# Which changes suit a nanobody against a Planctomycetia sigma factor domain protein?

The target is the RNA polymerase sigma factor 70 region 4 type 2 domain-containing protein from Planctomycetia.

Target sequence: MTPEMLANLISAHAAPLVLFARQWCALPDDVVQEAFVQLHLQQPPPDDPVAWLYRVVRNRAVSASRSDRRRRDRESRRAVDAGWFQPAPDGDRLDRIAAMDALQELPLPEREIIIAHLWGGLTFAQIGGLVDCSAATAFRRYQTALQQLRTRLGVSCPNSN

Starting nanobody, numbered sequentially rather than by an antibody scheme: QVQLVESGGGLVQAGGSLRLSCAASGRTFDLILVGWFRQAQGKEREFVATINLLTGRTYYTNSVKGRFTISRDDATNTVYLQMNSLKPEDTAIYYCAAATTWNGSNRLSPSTVNYWGQGTQVTVSS

Structure prediction before any mutation:
């Protein structure tokens, strides 16, 4: 994998991967950074680097959450659940906050599918590979999760009810 | 698949108003951002306005703020662009655009648009 290809992947995918990883772990930036290091070292390079990155980040974030929970039990009073999501320069910040708040109301399996497609841009075939189901099943799960997300956001929408 | 059909374009004098419609049909459930671009002769297609169907919020390019209003009717899967206080500089082909993903920005980019309409001409005479 060329340095240019790696830089392009970082530029396009680091932010959605951080959002994805923080569904499990307290230090998602470290998990995502390590995944890009592993991608750089991978021989031969994976055929689908984006799908590979999401799988590696998912596995590492789950593992890190178990370690974080043990460490957090000792440090709980000092822990701040700071937003990992960086504010945008324009007016998008409020929408991002509202979407993240609504996502926390969903079960984790639904959250990962929403983030992978909506923010990560993964196809339903790629998501199926990530969560071990068919593309058709991934699409149906996405539709159900998206409806739940819309319902929660609709309470704050101008055309409420 | 989704089809987008624009209507409501035409000729209008400066200071006048037009309302554009974008009717969406097909598998519209997955649409997250719907909006408008415009392309004046000899220029690149530029962003005009977006409505986020997930949050209901609306976004405008600076040159149209206060003059243009984007809205939706979910019952008919139609998005409107109300254009008031029209200027000759608003003359362009107006395109409806829709995206099925949202990268956290409500400013649509041509590279992330999944569906385009065929366009409707708006001409503003002085």

All structures and binding effects described here are computational predictions, not laboratory measurements.

## 1. L54T

Where does L54T stand in target binding relative to the template, the best design so far?

Prediction: Far behind. In the starting nanobody, L54 of the CDR2 loop nestles against the target's helical residues L149, R150 and L153. With threonine, no reliable binding arrangement emerges, probably because this shorter, more polar side chain cannot cover the hydrophobic patch.

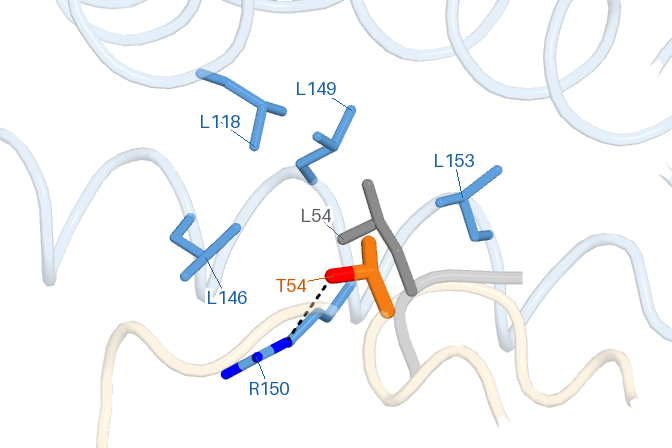
L54T, with the old side chain in gray, the new one in orange, and target L118, L146, L149, R150 and L153 in blue. Each close-up shows one of several predicted models, with close polar atoms joined by dashes; some don't hold up in repeat predictions, and the text doesn't count them.

## 2. R57Y

Is R57Y a gain-of-affinity change?

Prediction: No, affinity is about the same. R57 in CDR2 lies against target L94 and forms a salt bridge with D95. Tyrosine gives up the bridge but touches both residues and target G91, suggesting that the charge pair is dispensable. The template keeps arginine.

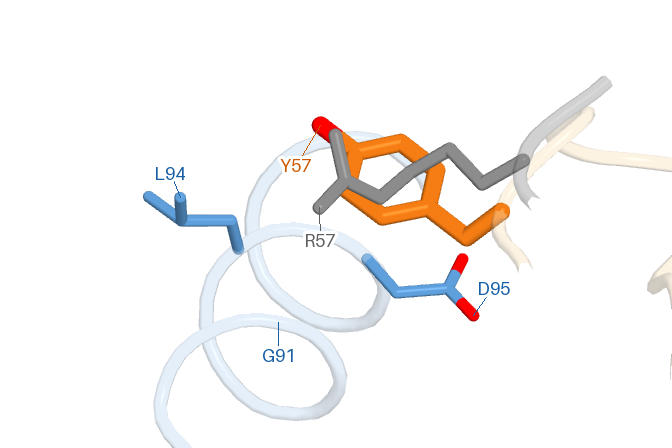
R57Y beside target G91, L94 and D95.

## 3. F29D

Is the F29D variant a weaker or stronger partner for the target?

Prediction: Weaker, it appears. F29 in CDR1 rests on target Q143, L146 and Q147, with a backbone hydrogen bond to R150. Aspartate only grazes L146 and R150, and the bond disappears. A small, charged group seems a poor substitute for a broad ring along this helix.

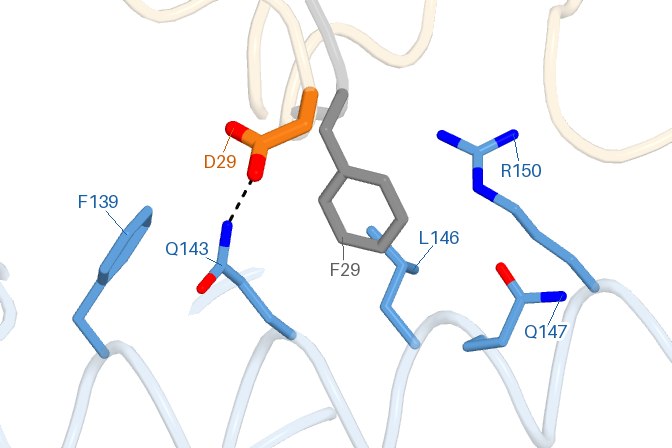
F29D with target F139, Q143, L146, Q147 and R150.

## 4. S105I

Does S105I make the binder–target association less stable?

Prediction: No, stability is about the same. S105 in CDR3 hydrogen-bonds to target D92, which isoleucine merely brushes. Binder W102 also loses its packing against target L118. Neither interaction appears essential, and the template keeps serine.

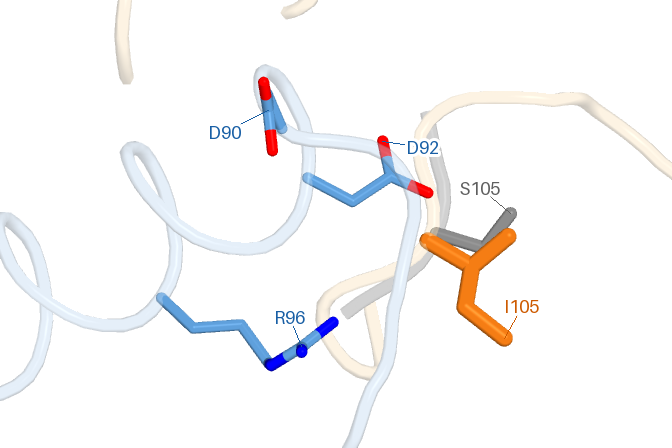
S105I near target D90, D92 and R96.

## 5. N106R

How does N106R compare with the template in binding the target?

Prediction: It falls behind. N106 in CDR3 hydrogen-bonds to target D92 and D95, with a further backbone bond to D92. Arginine touches both and forms a salt bridge with D95, but loses that network. Well-placed hydrogen bonds may matter more here than an opposite charge.

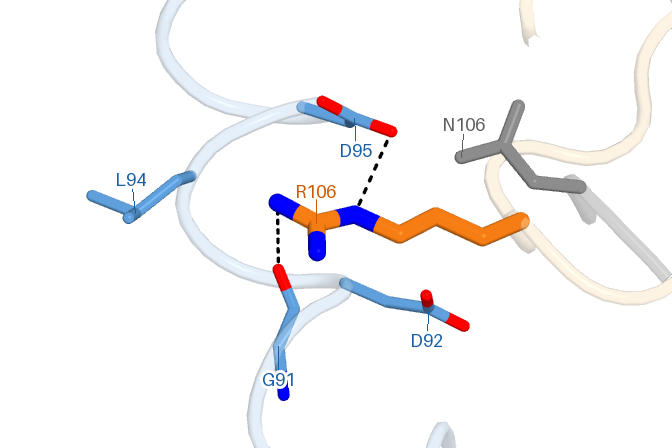
N106R with target G91, D92, L94 and D95.

## 6. L54D

Does L54D bring a gain in affinity?

Prediction: No, it greatly reduces affinity. Leucine's fit against target L149, R150 and L153 gives way to an uncertain placement of the nanobody. Although R150 offers a positive charge, burying aspartate between two leucines probably costs too much.

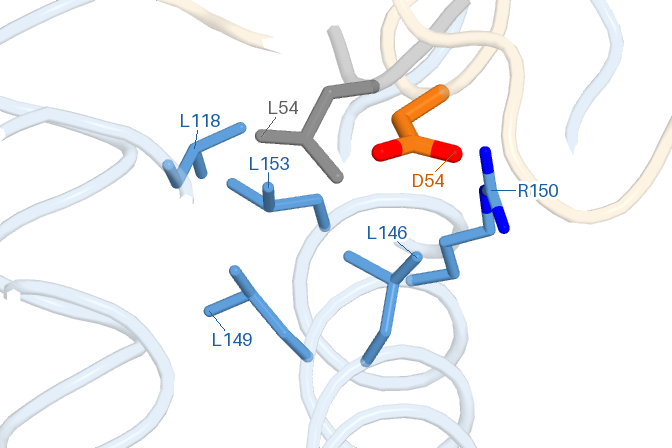
L54D laid onto the template's pose, with target L118, L146, L149, R150 and L153.

## 7. R57G

Does R57G make the nanobody a weaker or stronger partner?

Prediction: Stronger, it appears, and this variant becomes the template. Glycine gives up arginine's contact with target L94 and its salt bridge to D95, which it scarcely reaches. Meanwhile, binder Y59 gains a contact with target P89. Removing the long side chain may let CDR2 settle more comfortably, which bulky tyrosine would not allow.

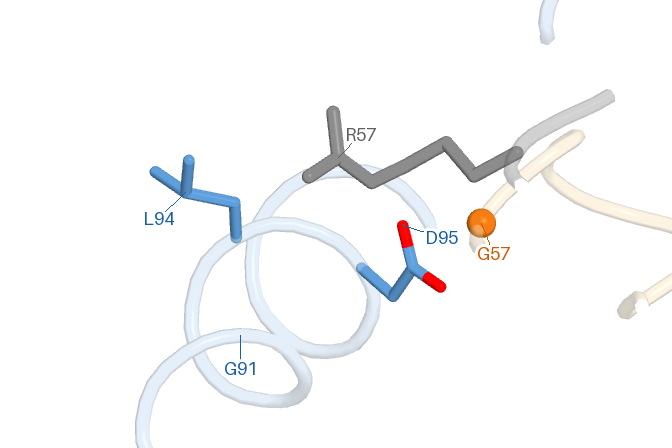
R57G beside target G91, L94 and D95.

## 8. D30L

Does D30L destabilize the association with the target?

Prediction: No, the association becomes more stable, so D30L joins R57G in the template. D30 in CDR1 only skims target F139, Y142, Q143 and L146, whereas leucine sits against F139 and Y142. Binder T100 also gains a hydrogen bond to target H117. The two aromatic rings likely prefer a hydrophobic neighbor to a charge that needs water.

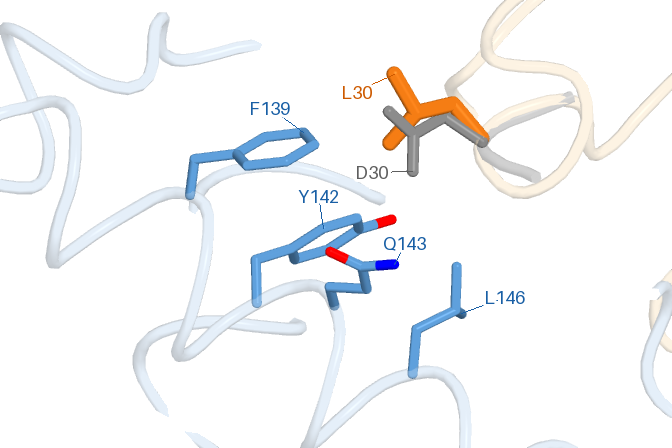
D30L with target F139, Y142, Q143 and L146.

## 9. L54Y

Where does L54Y stand against the template in target binding?

Prediction: Far behind. Leucine fits against target L149, R150 and L153, but tyrosine yields no dependable complex. Its rigid ring and polar hydroxyl may be hard to accommodate in the same space.

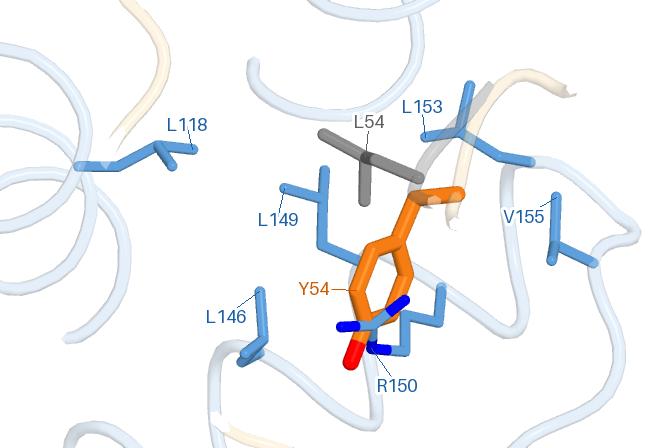
L54Y laid onto the template's pose, with target L118, L146, L149, R150, L153 and V155.

## 10. R27H

Is R27H a change that raises affinity?

Prediction: Yes, affinity improves, and the template now carries R27H/D30L/R57G. Both arginine and histidine at this CDR1 position lean on target F139, while binder Y59 loses its contact with target P89. A compact ring might suit F139, but the contacts do not explain the gain.

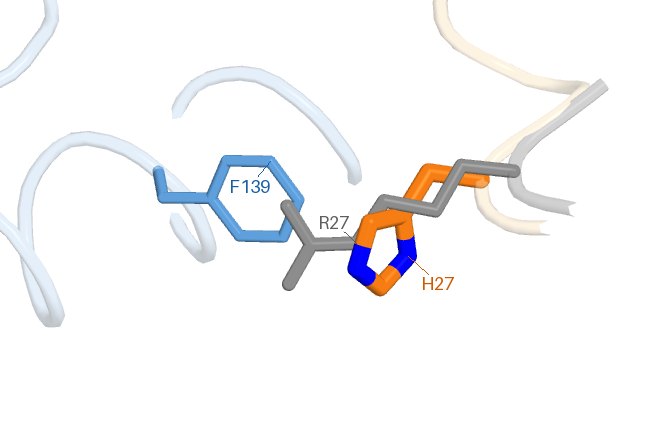
R27H beside target F139.

## 11. F29V

Is the F29V variant a weaker or stronger partner?

Prediction: Weaker, it appears. In this template, binder F29 spans target F139, Y142 and Q143. Valine keeps the backbone hydrogen bond to target R150 but reaches only Q143 of those three, and binder L30 loses touch with target F124. Together with F29D, this suggests that the position needs the reach of a large ring.

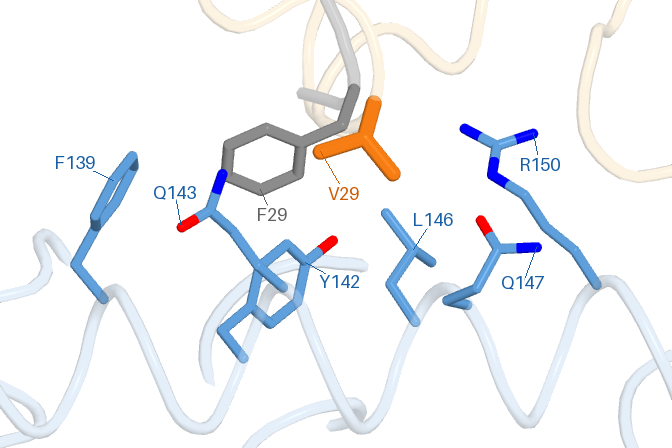
F29V with target F139, Y142, Q143, L146, Q147 and R150.

## 12. G57E

Does G57E make the complex less stable?

Prediction: Yes, much less stable. Glycine makes only glancing contact with target D95, and with glutamate the nanobody finds no convincing position. Since arginine and tyrosine are tolerated here, repulsion from this acidic stretch of the target is a likelier cause than size alone.

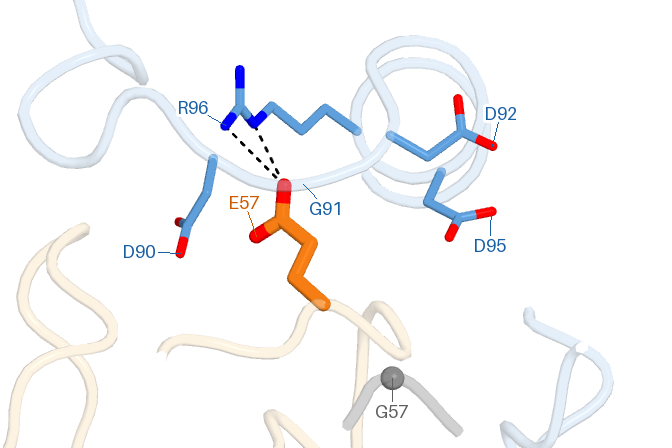
G57E near target D90, G91, D92, D95 and R96.

## 13. L54F

Where does L54F place relative to the template in binding?

Prediction: Far behind. Phenylalanine retains leucine's contacts with target R150 and L153 but trades L149 for L146, and binder L53 loses its backbone hydrogen bond to R150. New contacts from binder Y59 to target P89 and binder N103 to target Q86 do not compensate. Hydrophobicity without leucine's shape seems insufficient.

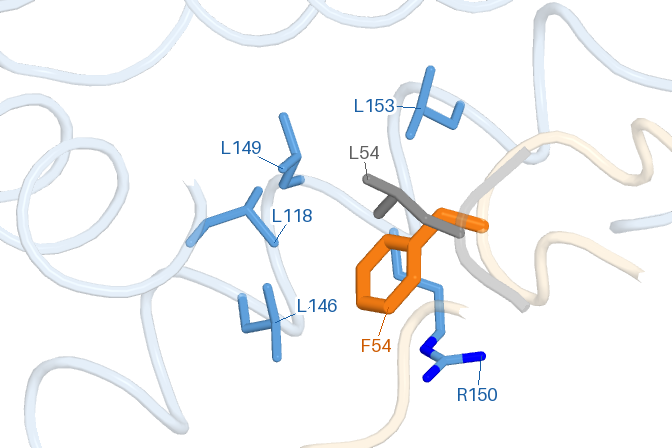
L54F with target L118, L146, L149, R150 and L153.

## 14. L31W

Is L31W a gain-of-affinity change?

Prediction: No, it reduces affinity. Either residue at this CDR1 position makes just a backbone hydrogen bond to target R150. With tryptophan, however, binder H27 and F29 lose target F139, and binder L30 loses target F124. The bulky ring may disturb the loop while adding no contact of its own.

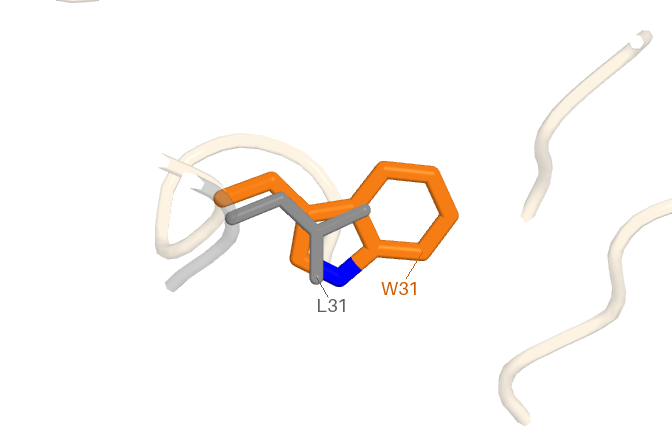
L31W, with no target residue close enough to be drawn.

## 15. W102M

Is the W102M variant a weaker or stronger partner for the target?

Prediction: Much weaker, it appears. W102 in CDR3 lies against target D95, R96, A99 and W119, with backbone hydrogen bonds to L118 and W119. Methionine keeps the L118 bond and touches L118 and W119, but loses the other three residues.

The nanobody also shifts: its H27 and F29 leave target F139, and its L30 leaves target F124. Fresh contacts made by binder F29 and Y59 do not offset this. Tryptophan's broad ring probably anchors the whole arrangement.

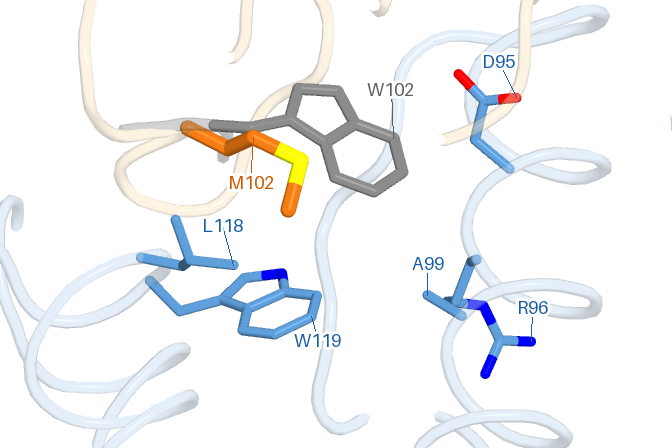
W102M with target D95, R96, A99, L118 and W119.

## 16. L54Y

Does L54Y make the association less stable now that the template includes R27H?

Prediction: Yes, far less stable. Replacing the leucine that meets target L149, R150 and L153 again leaves no trustworthy bound structure. The change in CDR1 does not appear to relieve the mismatch in CDR2.

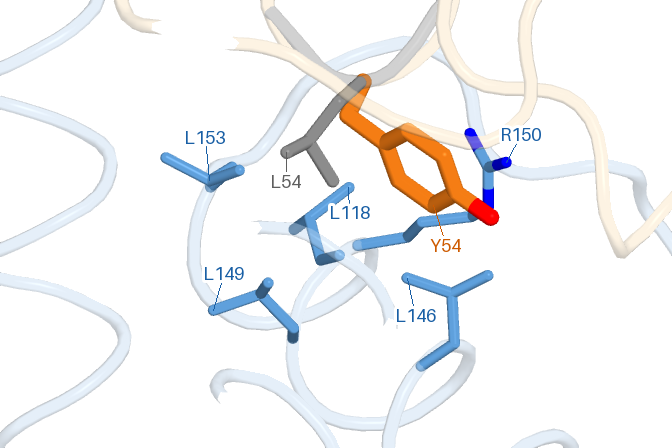
L54Y laid onto the template's pose, with target L118, L146, L149, R150 and L153.

## 17. T55D

Where does T55D stand relative to the template in binding the target?

Prediction: Far behind. T55 in CDR2 sits against target D95 and hydrogen-bonds to it, whereas the aspartate variant has no well-defined binding mode. Replacing a hydroxyl donor with a carboxylate probably turns attraction into repulsion.

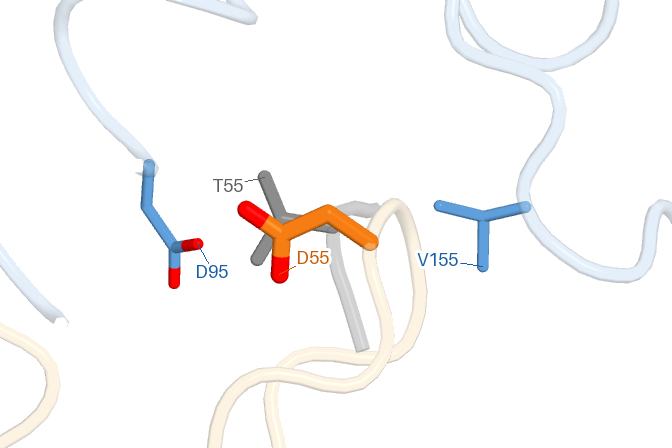
T55D laid onto the template's pose, with target D95 and V155.

## What does this target want from a binder?

The best design is R27H/D30L/R57G, which has a confidently modelled interface and is predicted to bind far better than the starting nanobody.

Final sequence: QVQLVESGGGLVQAGGSLRLSCAASGHTFLLILVGWFRQAQGKEREFVATINLLTGGTYYTNSVKGRFTISRDDATNTVYLQMNSLKPEDTAIYYCAAATTWNGSNRLSPSTVNYWGQGTQVTVSS

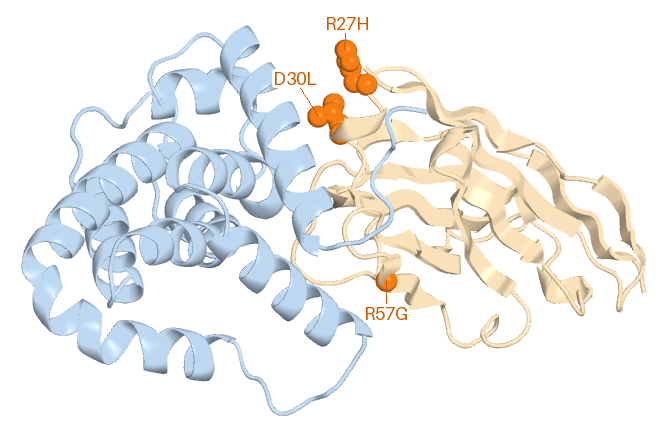
The whole final complex, with the target in pale blue, the binder in pale orange and the side chains changed by R27H/D30L/R57G as orange spheres.

The predictions favor two hydrophobic anchors on the binder: L54 against target L149, R150 and L153, and W102 between target R96, A99 and W119. Shape appears to matter at both, since every replacement tried sharply lowers predicted binding.

In CDR1, they favor histidine at 27, a large ring at 29 and leucine at 30, which together cover the target's aromatic patch of F124, F139 and Y142. Binder position 31 contributes through its backbone and fares better with leucine than with bulky tryptophan.

Facing acidic target D92 and D95, the predictions favor the binder's neutral hydrogen-bond donors T55 and N106, along with glycine at 57, while position 105 tolerates isoleucine. They argue against negative charge at binder positions 29, 30, 54, 55 and 57, and against assuming that a salt bridge will help: arginine pairs with target D95 from either 57 or 106, yet is the preferred residue at neither.